Interviewer: The target is a glyoxalase/bleomycin resistance/extradiol dioxygenase family protein from Bacteroidota.

Target sequence: MRLNLLVIRTSYPEILKEQYEKLGLEFDYHRHGNGPFHYASEQNGFVFEIYPLTKSMEKADNSLRLGFDIQELKTKIRSLENSNWKILSEPKETEWGLTALIQDLDGRKIELKNK

Starting minibinder sequence: SVKDGINLAKKLVKSLAEAIKEGDKEQLEEAEESAAYFIRHEKNKKVLEELLKFLKEEKKKQNDKGKKIFAKHIKKVEKAIKKV

The two are predicted to dock like this:
């Protein structure tokens, strides 16, 4: 059994999609049946989707934490400095290797590990 | 932060302008919903004032249809500024 789908919701679908594109994800814009239009990225059988908020949601849920393996982490972090990403921790050696912590526009914390 | 809010405001105005230029109904609905959400929830007066400036500057570049769309959002921002 493997995790194959993650859906996050936001008030800023296009802008959030652009944030994750800067990490290296590629998105298609589409819909399923009568559902809302959304952005979908598929990589190695894992689907990551960005949806608009439902009518009952007043704000995005930001309790989710994500992790990504990043090539050339220091270069990647420098590329994010003038974007909507907030850099919470600069790249630093840890017991898990070189890592950084960033935050998306909804407040989700993203751990980046150098590979 | 104020810098992050201003950056988001710039992207929202750009998204509105692009959606109007391309004529895509779904893209425009999405951009307008995002702008409306931002205006409802932004509590920083400086960020709202910068958004108003960006909207007015972009409205000047628009045709009659775009001017009406931008005017709608300008009025929403003006009301929001009075509440903060």
């Amino acid at each position: 059994m493997r995790l194959n789908l993650l859906v996050i919701r936001t008030s800023y679908p296009e802008i959030l999609k652009e944030q994750y594109e800067k990490l290296g994800l590629e998105f298609d814009y589409h819909r399923h049946g009568n559902g809302p239009f959304h952005y979908a990225s598929e990589q190695n059988g894992f689907v990551f989707e960005i949806y608009p908020l439902t009518k009952s949601m007043e704000k995005a849920d930001n309790s989710l934490r994500l992790g990504f393996d990043i090539q050339e982490l220091k270069t990647k972090i420098r590329s994010l400095e003038n974007s909507n990403w907030k850099i919470l921790s600069e790249p630093k050696e840890t017991e898990w290797g070189l890592t950084a912590l960033i935050q998306d526009l909804d407040g989700r914390k993203i751990e980046l590990k150098n590979k | 932060s104020v810098k992050d809010g201003i950056n988001l405001a710039k992207k929202l105005v750009k998204s509105l302008a692009e959606a109007i230029k391309e004529g895509d109904k779904e893209q425009l609905e999405e951009a307008e919903e995002s702008a409306a959400y931002f205006i409802r929830h932004e509590k920083n007066k400086k960020v709202l004032e910068e958004l108003l400036k960006f909207l007015k500057e972009e409205k000047k570049k628009q045709n009659d249809k775009g001017k009406k769309i931008f005017a709608k959002h300008i009025k929403k921002v003006e009301k929001a500024i009075k509440k903060v």

Designer: All structures and binding effects here are predicted from computer models of the interface, not measured.

Interviewer: The first mutant is K11->V. In the binder's first helix, K11 rests against target I15 and N84 and forms a salt bridge with target E18. Does valine make the binder stick better?

Designer: No, it makes predicted binding worse, so the starting design remains the incumbent. The mutant has no reliable placement on the target from which to read new contacts. My inference is that this site prefers a polar side chain, and valine has nothing polar to offer target N84 or E18.

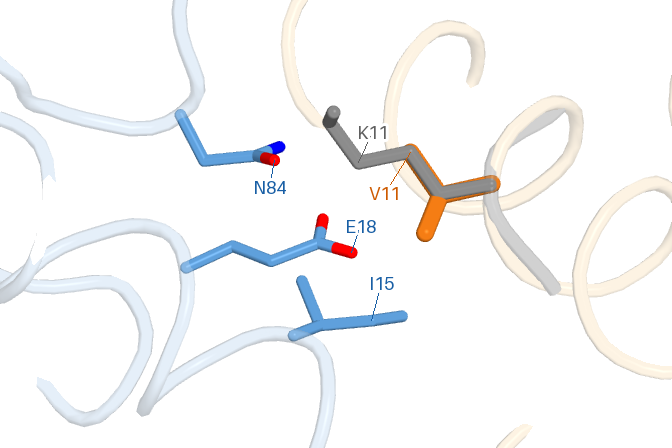
K11->V is laid onto the earlier design's pose beside target I15, E18 and N84, with the old side chain gray, the new one orange and target residues blue. Each close-up shows one of several predicted models, with close polar atoms joined by dashes; the discussion ignores those that don't recur across predictions.

Interviewer: In the binder's second helix, F38 lies against target Y12. Would F38->R hurt the binder's grip?

Designer: Yes, it is predicted to weaken binding greatly, and F38 stays. No convincing bound arrangement emerges. Phenylalanine probably covers the tyrosine ring with a flat, nonpolar surface that a flexible, charged arginine cannot supply.

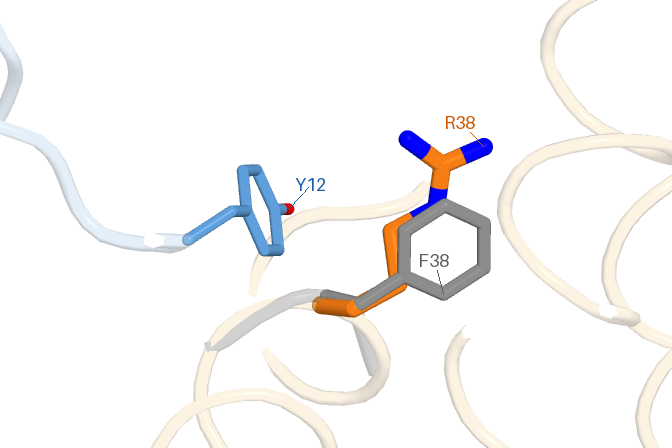
F38->R is overlaid on the earlier design's pose next to target Y12.

Interviewer: Binder S15, in the first helix, hydrogen-bonds to target E14. Does S15->Y leave the target bound more firmly?

Designer: No, about as firmly in the prediction, so serine is kept. Tyrosine packs against target E14 in place of the hydrogen bond, and binder E18 no longer sits close to that negative charge. The gains and losses may simply cancel.

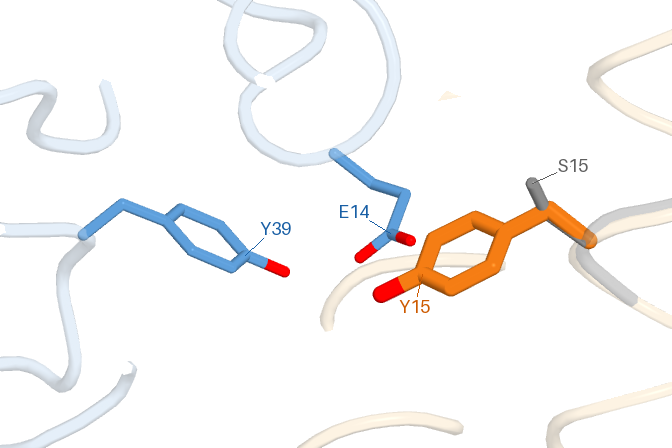
S15->Y is shown with target E14 and Y39.

Interviewer: Binder E26, in the second helix, touches target F37. Would E26->P count as an affinity-maturing mutation?

Designer: Yes, predicted affinity rises, and this mutant becomes the incumbent. Proline keeps the contact with target F37, while binder E30 gains packing against target Y39. A nonpolar ring plausibly suits phenylalanine better than a carboxylate does. The position also appears to lie near the start of the helix, where proline is much better tolerated than in the middle.

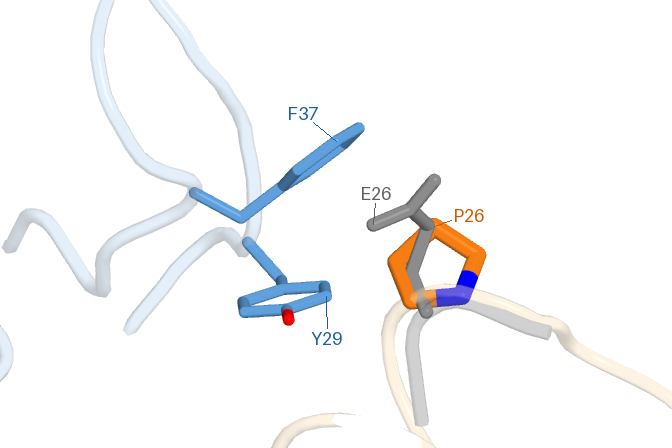
E26->P is shown with target Y29 and F37.

Interviewer: The binder's E18, in the first helix, sits near the like charge of target E14. Does E18->R bind more tightly than the incumbent?

Designer: Yes, it is modelled to bind more tightly, and R18 is carried forward with P26. Arginine forms salt bridges with both E14 and E18 of the target. The likely benefit is that repulsion from an acidic patch on the target's helix turns into attraction.

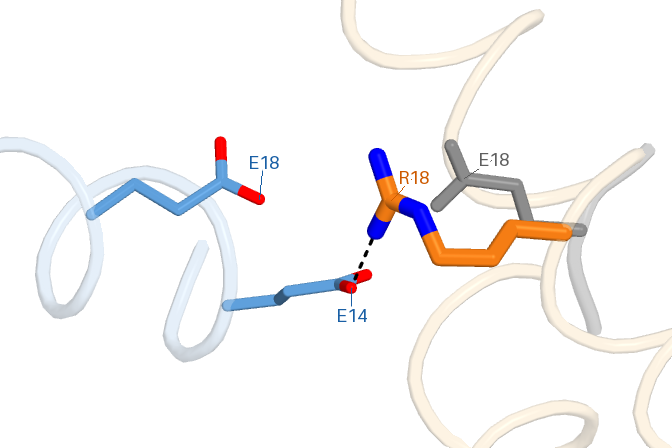
Binder E18->R is shown with the target's E14 and E18.

Interviewer: Binder Y37, in the second helix, nestles against target S11 and Y12 and hydrogen-bonds to the backbone of target E58. Does Y37->N improve complementarity?

Designer: No, computed binding worsens sharply, so the tyrosine stays. The model cannot settle on how this mutant docks. Asparagine can form hydrogen bonds, but it is probably too short to span these target loops, and it has no ring for packing.

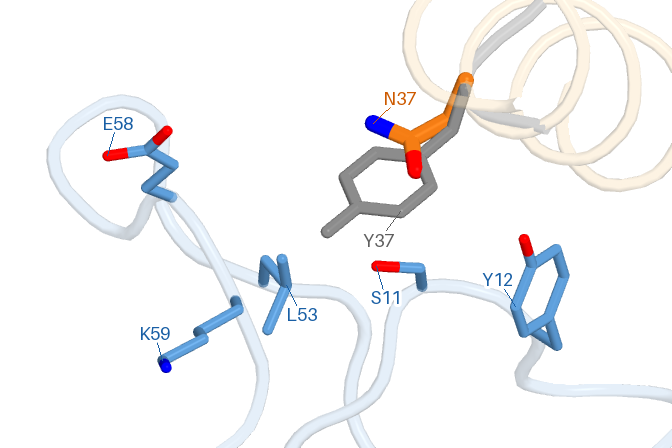
Y37->N is laid onto the earlier design's pose among target S11, Y12, L53, E58 and K59.

Interviewer: Binder L8, in the first helix, contacts target Y12 and I15. Does L8->I help the binder stick?

Designer: No, predicted binding stays roughly where it is, and the incumbent keeps leucine. Isoleucine still meets target Y12 but loses I15. Elsewhere, binder D4 pairs with target K86, and binder K11 regains its salt bridge to target E18, which the incumbent lacks. Those pairs may offset the lost packing.

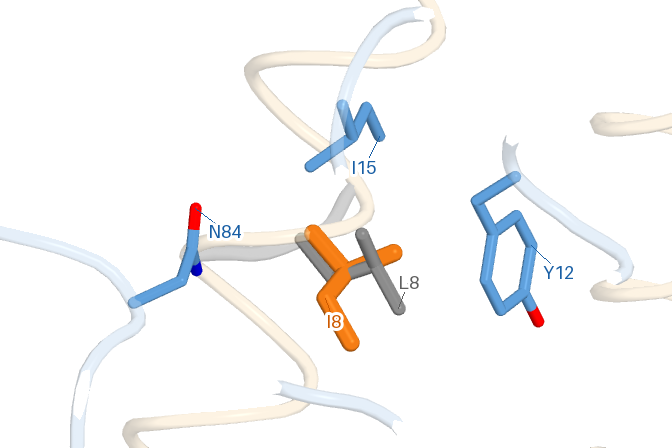
L8->I is shown with target Y12, I15 and N84.

Interviewer: Binder L12, in the first helix, sits against target Y12 and I15, and Q27, in the second, touches target Y29. Would L12->S + Q27->S hurt the grip?

Designer: Yes, binding is expected to be far weaker, and neither mutation is kept. The complex is too uncertain to describe. I suspect that a small, polar serine at 12 leaves the target's hydrophobic patch poorly covered, but the two mutations come together, so the loss cannot be assigned to either.

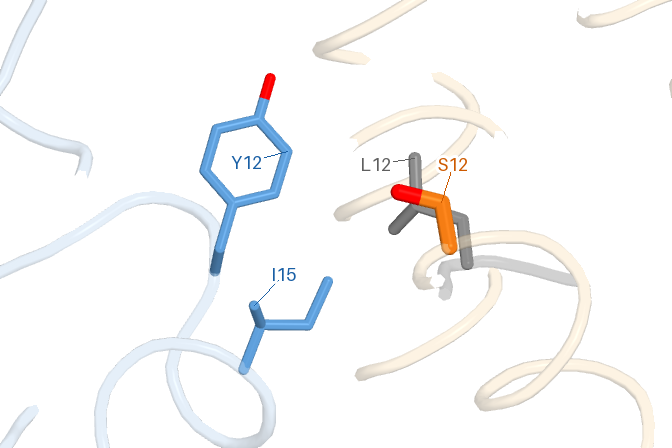
L12->S is shown with target Y12 and I15.

Interviewer: Y37->F removes just the hydroxyl from the binder tyrosine that contacts target S11, Y12 and the E58 backbone. Is the target held more firmly?

Designer: No, less firmly by prediction, so Y37 remains. Phenylalanine touches target S11 and L53, losing both the Y12 contact and the hydrogen bond. The setback is smaller than with asparagine, which suggests that the ring does part of the work and the hydroxyl helps anchor it.

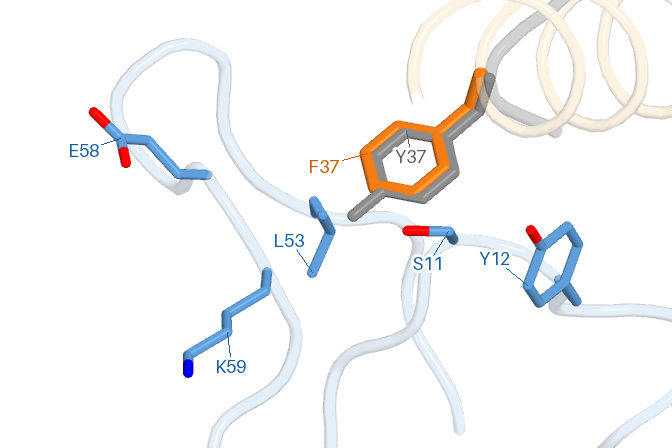
Y37->F is shown with target S11, Y12, L53, E58 and K59.

Interviewer: Binder E30, in the second helix, leans on target P13 and hydrogen-bonds to target Y29 and Y39, with the negative target E14 close by. Would E30->I mature affinity?

Designer: No, it erodes predicted affinity, and the incumbent stands. Isoleucine retains only the P13 contact. Losing the hydrogen bonds to the tyrosines apparently costs more than removing the charge repulsion gains.

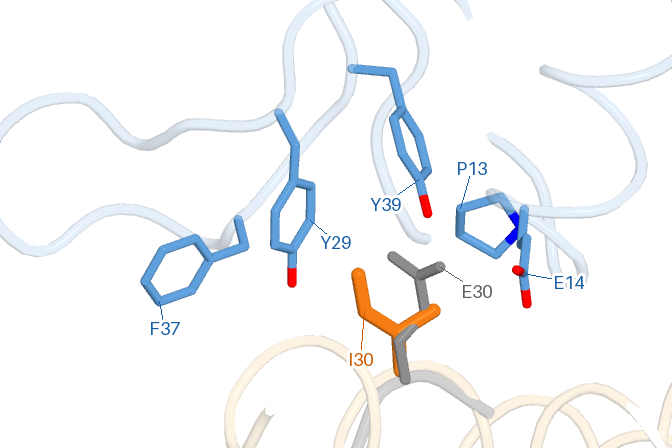
E30->I is shown with target P13, E14, Y29, F37 and Y39.

Interviewer: A turn further along, binder S34 hydrogen-bonds to the backbone of target S11 and touches target Y12. Does S34->Q bind more tightly?

Designer: No, far less tightly in the model, so serine stays. There is no trustworthy bound structure for this mutant. A serine that reaches the target's backbone implies a close approach, and the longer glutamine probably does not fit the gap.

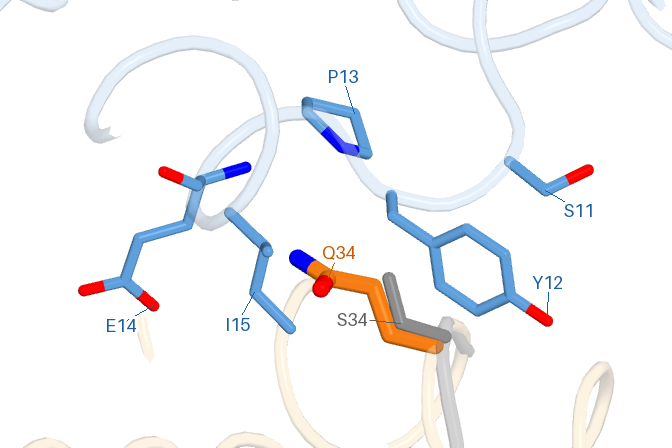
S34->Q is shown with target S11, Y12, P13, E14 and I15.

Interviewer: Binder R18 pairs with target E14 and E18, while binder Y37 engages target S11, Y12 and E58. Does R18->K + Y37->A improve the fit at the interface?

Designer: No, predicted binding is much worse, and both mutations are dropped. The binder cannot be placed with confidence. Lysine preserves the positive charge, whereas alanine removes both ring and hydroxyl. Given the other mutants at 37, alanine is the likelier cause, although lysine's own effect is not isolated.

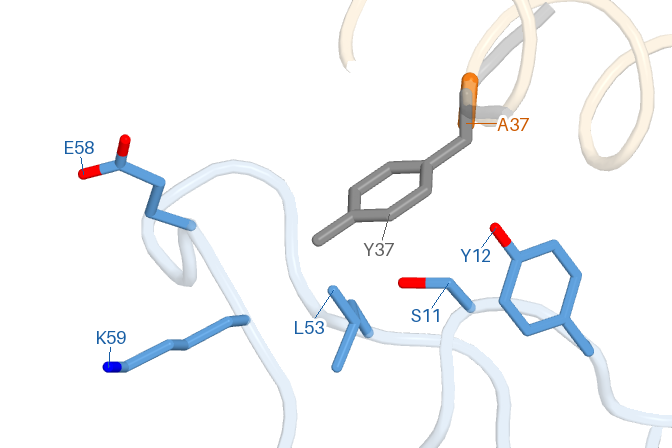
Y37->A is overlaid on the earlier design's pose among target S11, Y12, L53, E58 and K59.

Interviewer: Binder Q27 rests on Y29, in a strand of the target. Does Q27->R make the binder stick better?

Designer: Yes, it improves computed binding, and R27 joins the incumbent. Arginine rests on the same tyrosine, so the contacts alone do not explain the gain. Its flat, positive end might suit the aromatic ring or the acidic surroundings, but that is conjecture.

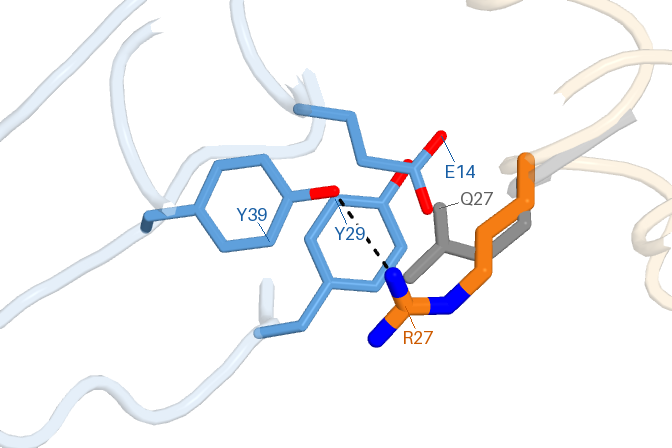
Q27->R is shown with target E14, Y29 and Y39.

Interviewer: Binder D4, in the first helix, has no consistent contact with the target in the incumbent. Would D4->Q loosen the grip?

Designer: No, binding is predicted to hold steady, and aspartate is retained. Glutamine adds a hydrogen bond to the backbone of target W85. At the rim of an interface, such a bond may do little more than replace one with water.

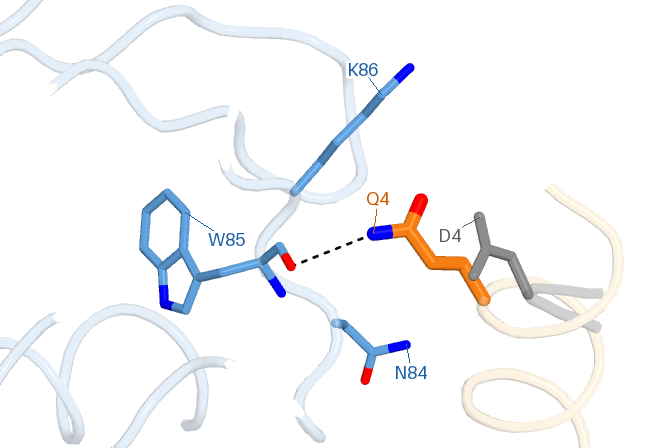
D4->Q is shown with target N84, W85 and K86.

Interviewer: Binder E30 now touches target P13 and hydrogen-bonds to target Y39, still near target E14. Does E30->Q leave the target more firmly bound?

Designer: No, the modelled hold is about the same, so E30 stays. Glutamine keeps the P13 contact, sheds the repulsion, and hydrogen-bonds to the backbone of target F37 instead of to Y39. Taken with the isoleucine mutant, this suggests that hydrogen bonding matters more here than charge.

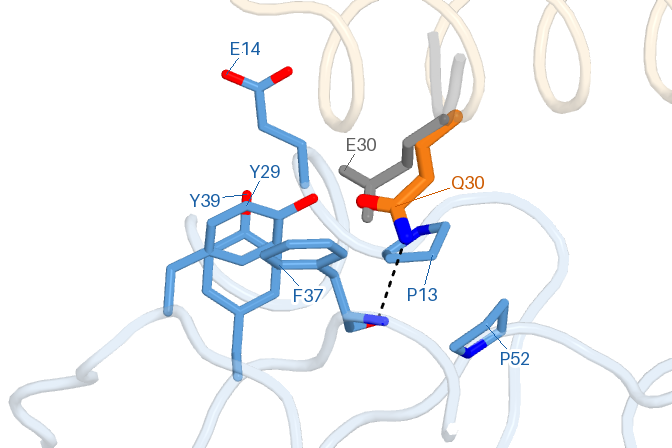
E30->Q is shown with target P13, E14, Y29, F37, Y39 and P52.

Interviewer: In the incumbent, binder K11 lies against target I15 and N84, and binder S15 hydrogen-bonds to target E14. Would K11->S + S15->V be affinity-maturing?

Designer: Yes, the pair raises predicted affinity, and both are kept. The binder's new S11 still touches target I15 and hydrogen-bonds to N84, while V15 packs against target E14 and I15. Binder E30 also gains hydrogen bonds to target Y29 and the E14 backbone. Serine may supply the polar contact that valine at 11 cannot, while valine at 15 may extend the hydrophobic cover to I15, which tyrosine there does not. Neither mutation appears alone, so the credit belongs to the pair.

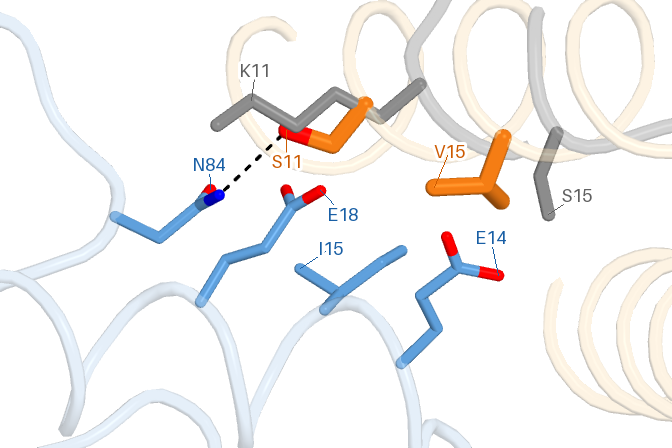
K11->S + S15->V is shown with target E14, I15, E18 and N84.

Interviewer: Which design ranks best overall?

Designer: The one carrying K11->S + S15->V + E18->R + E26->P + Q27->R. It is predicted to bind far better than the starting design, and its interface is modelled with confidence.

Final sequence: SVKDGINLAKSLVKVLARAIKEGDKPRLEEAEESAAYFIRHEKNKKVLEELLKFLKEEKKKQNDKGKKIFAKHIKKVEKAIKKV

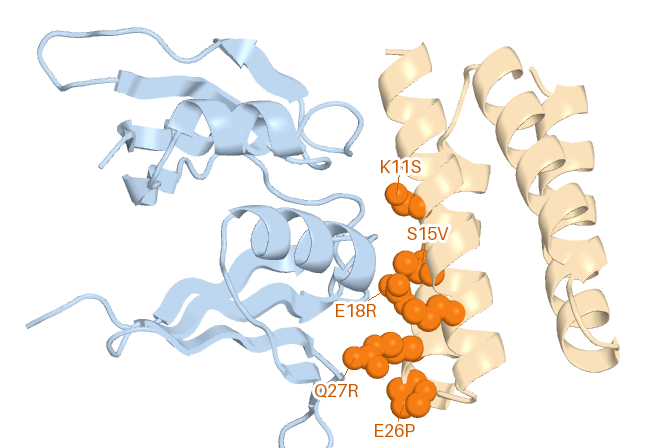
The whole final complex is shown with the target pale blue, the binder pale orange and the side chains that differ from the start as orange spheres.

Interviewer: What does this target want from a binder?

Designer: The predictions favor two helices closing around target Y12 and I15. Binder L8 and L12 supply aliphatic packing, with isoleucine tolerated at 8. The second helix contributes an aromatic ring at 38, a small hydrogen-bonding serine at 34, and a tyrosine at 37 whose ring and hydroxyl both seem to count.

Beside that core, they favor a small polar residue at binder 11 together with a compact hydrophobic one at 15, and positive charge facing target E14 and E18. Binder R18 reaches both glutamates, and binder K14 also pairs with target E18 in the final model. For the target's aromatic patch of Y29, F37 and Y39, they favor proline at 26, glutamate or glutamine at 30, and arginine at 27, which ends up hydrogen-bonded to Y39.

They argue against a bulky residue at binder 34, arginine at 38, any trimming of the tyrosine at 37, and an acid at 18. Purely nonpolar side chains fare poorly at 11 and 30, as does shrinking 12 and 27 together to serine.